# Recognition of a secreted protein by a nanobody

The starting design was a 115-residue nanobody directed against a secreted protein. All structures and outcomes here are computer predictions of binding, not measurements. Residues are numbered sequentially along each chain, not by an antibody scheme.

Target sequence: MPFRRLLTTALASTALALTSVGAVTVTATPAAAAPCGFYETSSDAYYNHCTSDGSRVVIHVRVALAPDYERCVGPGVTWLGSDEKIQGAHYVGRTC

Starting nanobody: EVQLVESGGGLVQAGESLRLSCAASGSIRNIIMIGWYRQPPGKQREGVAAILKRGRLLYAESVKGRFAISKANAKNTVYLQMNSLRPEDTAVYYCKVSKGYVNYWGQGTQVTVSS

Predicted structure:
Amino acid sequence: MPFRRLLTTALASTALALTSVGAVTVTATPAAAAPCGFYETSSDAYYNHCTSDGSRVVIHVRVALAPDYERCVGPGVTWLGSDEKIQGAHYVGRTC
Amino acid sequence: EVQLVESGGGLVQAGESLRLSCAASGSIRNIIMIGWYRQPPGKQREGVAAILKRGRLLYAESVKGRFAISKANAKNTVYLQMNSLRPEDTAVYYCKVSKGYVNYWGQGTQVTVSS
Repeated sequence: MPFRRLLTTALASTALALTSVGAVTVTATPAAAAPCGFYETSSDAYYNHCTSDGSRVVIHVRVALAPDYERCVGPGVTWLGSDEKIQGAHYVGRTC
Repeated sequence: EVQLVESGGGLVQAGESLRLSCAASGSIRNIIMIGWYRQPPGKQREGVAAILKRGRLLYAESVKGRFAISKANAKNTVYLQMNSLRPEDTAVYYCKVSKGYVNYWGQGTQVTVSS
């Protein structure tokens, strides 16, 4: 008696390689809060008018090798120029 | 308070040298800036040389290589060495000190350079 049984069970085990692409969380370093008043970086000079009343104030700006000047600044950070040219700034005691 | 007195001005011929002195009657420690300014005849006052905070030196382009600013803290004195003087350097020269919120000026010293 001839018995032909074809049984080819190919068990293809597909290993799912879960390549976890780790989410690269770029944790931005929190920016340091700007100090109130005059401050400078390595390249630039600023005045931060910290106010709760939305006032604008007159500041005196100190300049190297040029005349000092006054200007009116609003709330928050104002760029004054390069740290080399701008040597300081301060509130003169009046609003504008 | 700082009081400033300039000295060393005078009449010289072109190509000669002068040394200006600025004597301070108060401490020049912890200053923001100290410098020399000049007012040519009929013109506005202009910056010449400065010692900035942290000790950096700054010069007007017209005087680079000819003028040198320095200070002697022990003598409370600032100097301007002026070499290779030209007629266009003729001016009243003023010393300035910036300390705290205040600018202090000297009375000035006349420099006249004849051709």

The nanobody's CDR2 loop faced acidic residues, with Lys53 and Arg54 paired to target Glu40, and Arg56 to target Glu84. Its Tyr37, Ala50 and Leu58 gathered around target Leu65, while Met33 lay against target Ala64, and Ile32 and Leu52 against target Gln87. CDR3 hydrogen-bonded to target Arg62 and also reached target Asp68 and His90.

Each mutant was built on the current lead, the best design up to that point, and compared with it. All mutations were in the nanobody.

## Mutant 1

With p.Lys53Arg, p.Leu58Lys and p.Asn103Asp, predicted affinity rose, and this mutant became the current lead. Arg53 preserved the salt bridge to target Glu40, and Lys58 touched target Ala64 as well as Leu65. Asp103 turned a hydrogen bond with target Arg62 into a salt bridge, although it sat near the like charge of target Asp68. Better charge pairing plausibly helped, but no mutation was tested alone.

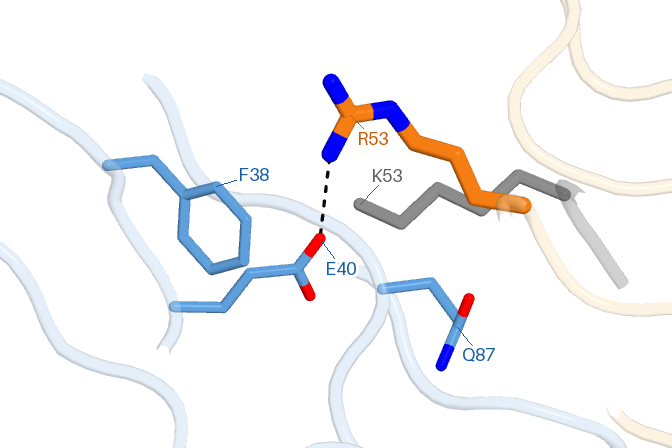
The p.Lys53Arg site with target Phe38, Glu40 and Gln87; close-ups show old side chains in gray, new ones in orange and target residues in blue. These views use one predicted model apiece and draw its polar contacts as dashes; only those that persist from model to model count as bonds in the text.

## Mutant 2

The combination of p.Ile32Tyr, p.Arg56Pro, p.Ser98Gly and p.Tyr101Phe ranked far worse and was discarded. No reliable binding geometry emerged. In the current lead, Ile32 had rested against target Arg62 and Gln87, and Arg56 had paired with target Asp83. Proline removes that charge and constrains the backbone, one possible cause among several.

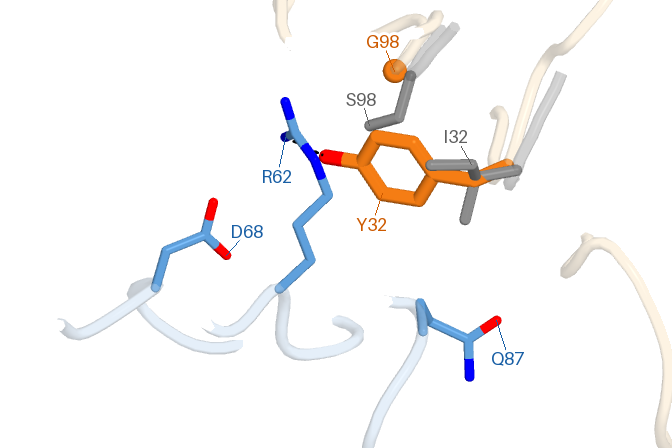
The p.Ile32Tyr and p.Ser98Gly sites with target Arg62, Asp68 and Gln87.

## Mutant 3

On its own, p.Val102Thr left the ranking essentially unchanged and was not retained. Valine and the similarly shaped threonine both only grazed target Arg62, so the added hydroxyl apparently had little to do at this edge of CDR3.

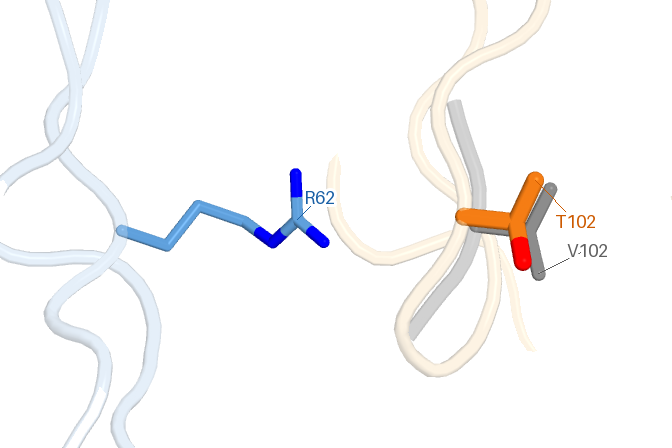
The p.Val102Thr site with target Arg62.

## Mutant 4

The calculation strongly disfavored p.Asn30Lys, p.Ala50Tyr, p.Arg53Lys and p.Tyr59Gln, so the current lead stood. The nanobody could not be placed with confidence. Lys53 had already paired with target Glu40 in the starting design, and positions 30 and 59 made little or no contact. Suspicion therefore fell on Tyr50, a large ring where a methyl group had met target Leu65.

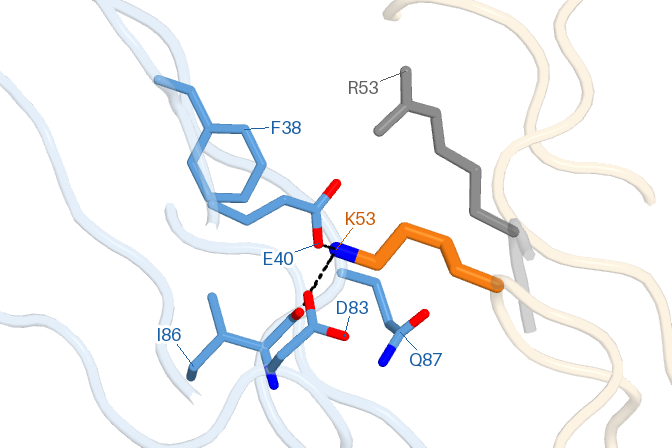
The p.Arg53Lys site with target Phe38, Glu40, Asp83, Ile86 and Gln87.

## Mutant 5

A mutant carrying p.Leu52Ser, p.Ser98Glu and p.Tyr101Ser underperformed in silico and was set aside. Glu98 gained a salt bridge to target Arg62, but Ser101 lost the backbone hydrogen bond to that residue. Leu52 had covered target Glu84 and Gln87, whereas serine merely brushed the latter. Arg53 also lost its pairing with target Glu40. The new charge pair apparently could not offset these losses.

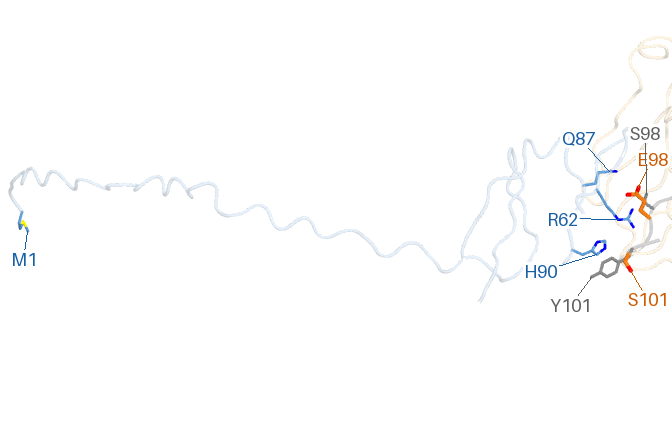
The p.Tyr101Ser and p.Ser98Glu sites with target Arg62, Gln87 and His90.

## Mutant 6

Predicted affinity fell sharply with p.Met33Phe, p.Arg53Gln, p.Ser98Gly and p.Asp103Arg, and none was kept. The modelled complex was too uncertain to interpret. Chemically, Gln53 could not sustain a salt bridge to target Glu40, and Arg103 put a positive charge where aspartate had paired with target Arg62. Either might have contributed.

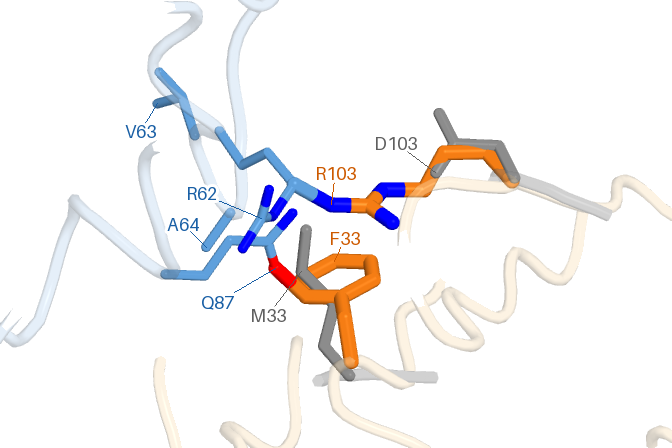
The p.Met33Phe and p.Asp103Arg sites with target Arg62, Val63, Ala64 and Gln87.

## Mutant 7

Together, p.Asn30Gly, p.Tyr101Asp and p.Val102Thr ranked worse and were dropped. Position 30 stayed clear of the target, and Asp101 retained tyrosine's contacts with target Arg62 and His90. The nanobody's Ile32, however, drew away from target Arg62 and Gln87. Since Thr102 had been neutral alone, the other mutations were likelier causes, though the local contacts did not show how.

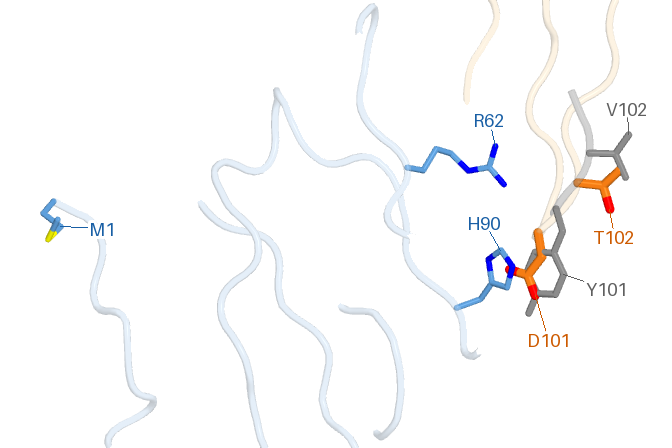
The p.Tyr101Asp and p.Val102Thr sites with target Arg62 and His90.

## Mutant 8

The set p.Met33Pro, p.Arg53Gly, p.Tyr101Thr and p.Asp103Gln underperformed badly in silico, leaving the current lead in place. No dependable pose was found. The mutations removed the charges that had paired with target Glu40 and Arg62, and proline may have distorted the backbone beside target Ala64.

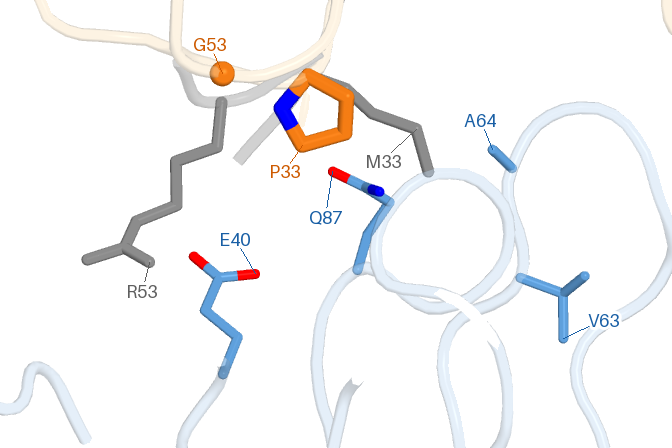
The p.Met33Pro and p.Arg53Gly sites, overlaid on the current lead's pose, with target Glu40, Val63, Ala64 and Gln87.

## Mutant 9

The single mutation p.Gly100Gln was favored by the calculation and entered the current lead. Glycine had only skimmed target Arg62, whereas Gln100 hydrogen-bonded through its backbone to target Arg62 and His90. Neighboring Lys99 gained a backbone bond to target Arg62 too. Because these bonds used the main chain, glutamine may have helped by shaping the loop.

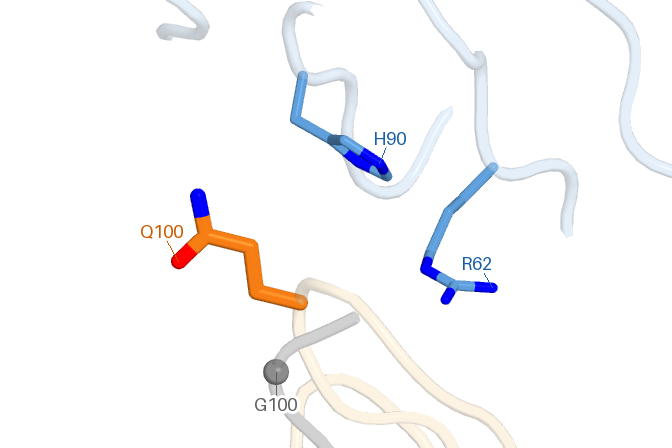
The p.Gly100Gln site with target Arg62 and His90.

## Mutant 10

Introducing p.Ile28Leu, p.Lys58Leu, p.Lys99Ile and p.Gln100Gly lowered predicted affinity greatly, and the mutant was abandoned. In the current lead, Lys58 had touched target Ala64 and Leu65 and formed a salt bridge with target Glu84; leucine kept only the Leu65 contact. Ile99 lost its hold on target Arg62, and Gly100 no longer reached target His90, while position 28 stayed outside the interface. Losses in both CDR2 and CDR3 probably added up.

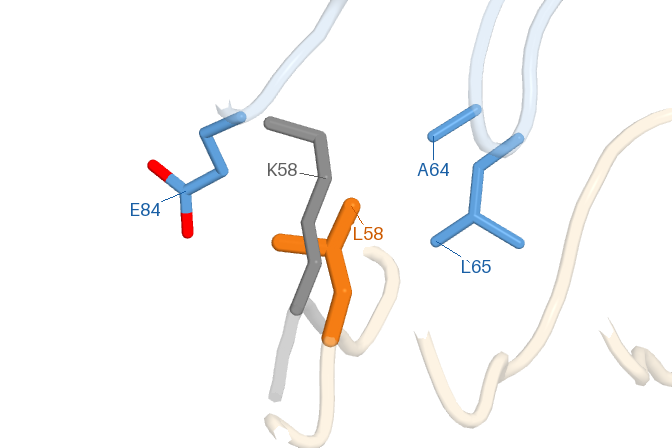
The p.Lys58Leu site with target Ala64, Leu65 and Glu84.

## Mutant 11

With p.Ala50Gln, p.Arg56Tyr and p.Lys99Ile, the design ranked far worse and went no further. Gln50 added a hydrogen bond to the backbone of target Leu65, but the nanobody's Tyr37 lost touch with that leucine. Tyr56 made no lasting contact where arginine had bridged target Asp83 and Glu84. Ile99 kept its backbone bond to target Arg62, so lost charge pairing or crowding at position 50 seemed more likely to blame.

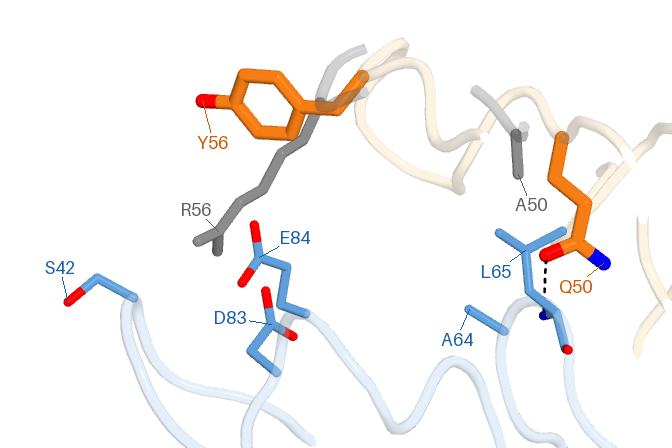
The p.Ala50Gln and p.Arg56Tyr sites with target Ala64, Leu65, Asp83 and Glu84.

## Mutant 12

The mutations p.Leu52Gly, p.Arg53Phe, p.Ser98Asn and p.Tyr101Gly were heavily disfavored by the calculation and were not adopted. The binding mode became uncertain. The glycines stripped away side chains that had met target Glu84, Gln87 and His90. Phenylalanine's ring could supply neither arginine's salt bridge to target Glu40 nor its hydrogen bond to the backbone of target Gln87.

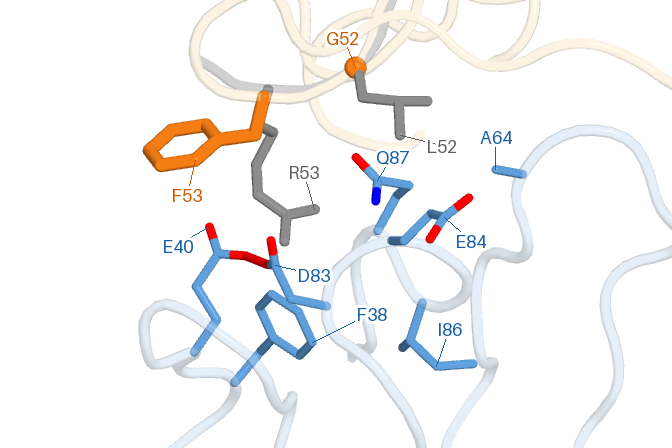
The p.Arg53Phe and p.Leu52Gly sites, overlaid on the current lead's pose, with target Glu40, Glu84, Ile86 and Gln87.

## Mutant 13

Predicted affinity fell with p.Leu52Thr, p.Lys58Leu and p.Lys99Asp, and the current lead remained. The shorter Thr52 reached target Gln87 but no longer Glu84. Leu58 touched that glutamate but could not pair with its charge. Asp99 preserved the backbone bond to target Arg62, pointing to a looser grip around target Glu84 as a plausible cause.

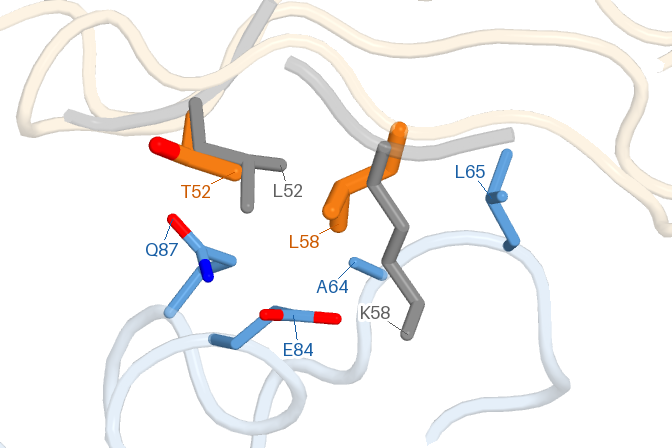
The p.Lys58Leu and p.Leu52Thr sites with target Ala64, Leu65, Glu84 and Gln87.

## Mutant 14

By itself, p.Ile32His ranked far worse and was rejected. Histidine kept this CDR1 position against target Gln87 and even added a hydrogen bond to its backbone. Meanwhile, the nanobody's Met33 lost contact with target Gln87, and Lys58 with target Ala64. The polar ring may have fitted less well than isoleucine, though these modest shifts did not fully explain so large a drop.

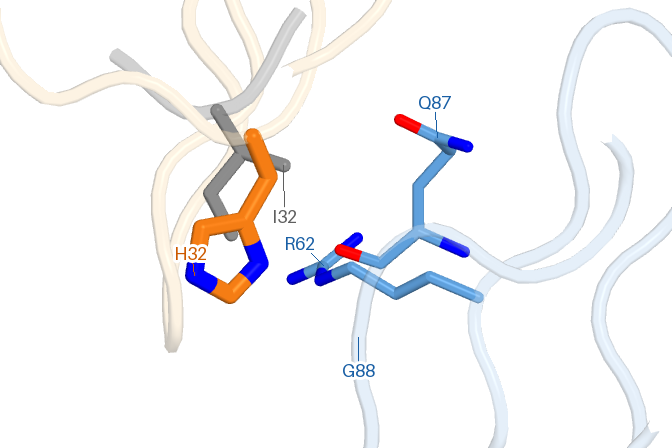
The p.Ile32His site with target Arg62, Gln87 and Gly88.

## Mutant 15

A mutant combining p.Met33Leu, p.Ser98Leu, p.Gln100Gly and p.Tyr101Ile outperformed the current lead in silico and replaced it. Leu98 lay against target Arg62, where serine had made no stable contact. Ile101 stayed beside target His90 and restored a backbone bond to Arg62. Leu33 kept target Ala64 but released Gln87, and Gly100 gave up glutamine's bonds. Nonpolar contact with the long arginine side chain may have compensated, although no mutation could be credited individually.

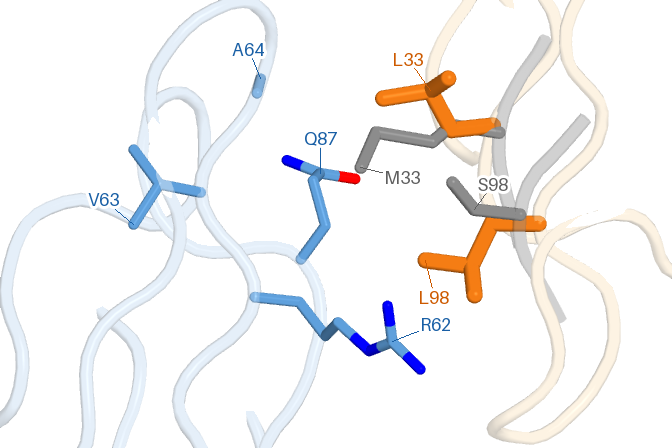
The p.Met33Leu and p.Ser98Leu sites with target Arg62, Val63, Ala64 and Gln87.

## Mutant 16

The group p.Leu52Thr, p.Gly55Asp, p.Lys58Leu and p.Ile101Tyr ranked worse and was not carried forward. As in mutant 13, Thr52 lost contact with target Glu84 and Leu58 forfeited the salt bridge to it. Tyr101 matched isoleucine's contacts, and Asp55 found no partner. The repetition strengthened the inference that engaging target Glu84 mattered.

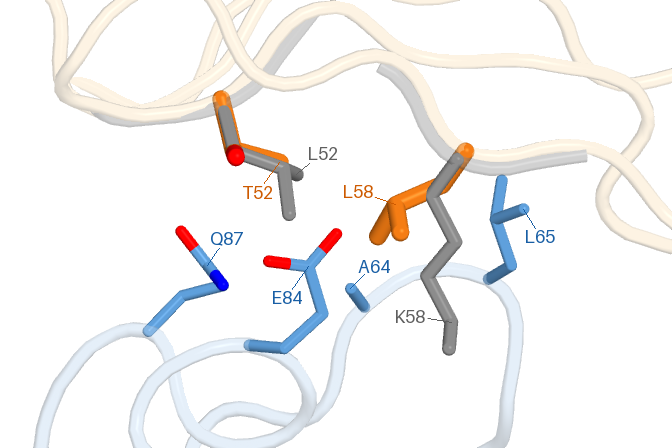
The p.Lys58Leu and p.Leu52Thr sites with target Ala64, Leu65, Glu84 and Gln87.

## The final design and the target's preferences

Mutant 15 was the best design overall and ranked far better than the start, with a moderately confident predicted interface. It carried p.Met33Leu, p.Lys53Arg, p.Leu58Lys, p.Ser98Leu, p.Tyr101Ile and p.Asn103Asp, while position 100 had returned to glycine.

Final nanobody: EVQLVESGGGLVQAGESLRLSCAASGSIRNIILIGWYRQPPGKQREGVAAILRRGRLKYAESVKGRFAISKANAKNTVYLQMNSLRPEDTAVYYCKVLKGIVDYWGQGTQVTVSS

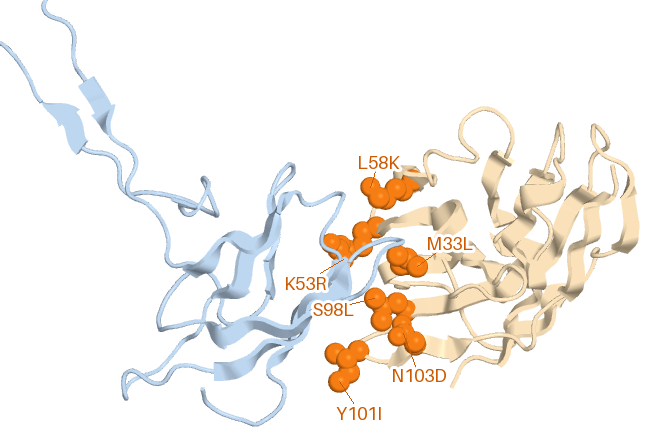
The final complex, with the target in pale blue, the nanobody in pale orange and side chains that differ from the start as orange spheres.

The predictions favored a positively charged CDR2 against the target's Glu40, Asp83 and Glu84, with arginines at 53, 54 and 56 and lysine at 58. In the middle of the interface they favored nonpolar side chains: Ile32 and Leu52 at target Gln87, Leu33 at target Ala64, and a small Ala50 beside Tyr37 at target Leu65. Around target Arg62, the preferred CDR3 offered a negative charge from Asp103, nonpolar contact from Leu98 and a backbone hydrogen bond from Ile101, which also met target His90.

Histidine at 32 was the clearest thing to avoid. On weaker evidence, because the mutations came in groups, the predictions also disfavored enlarging residue 50, shortening residue 52, placing small or charged residues at 101, and removing the charges at 53, 56, 58 or 103.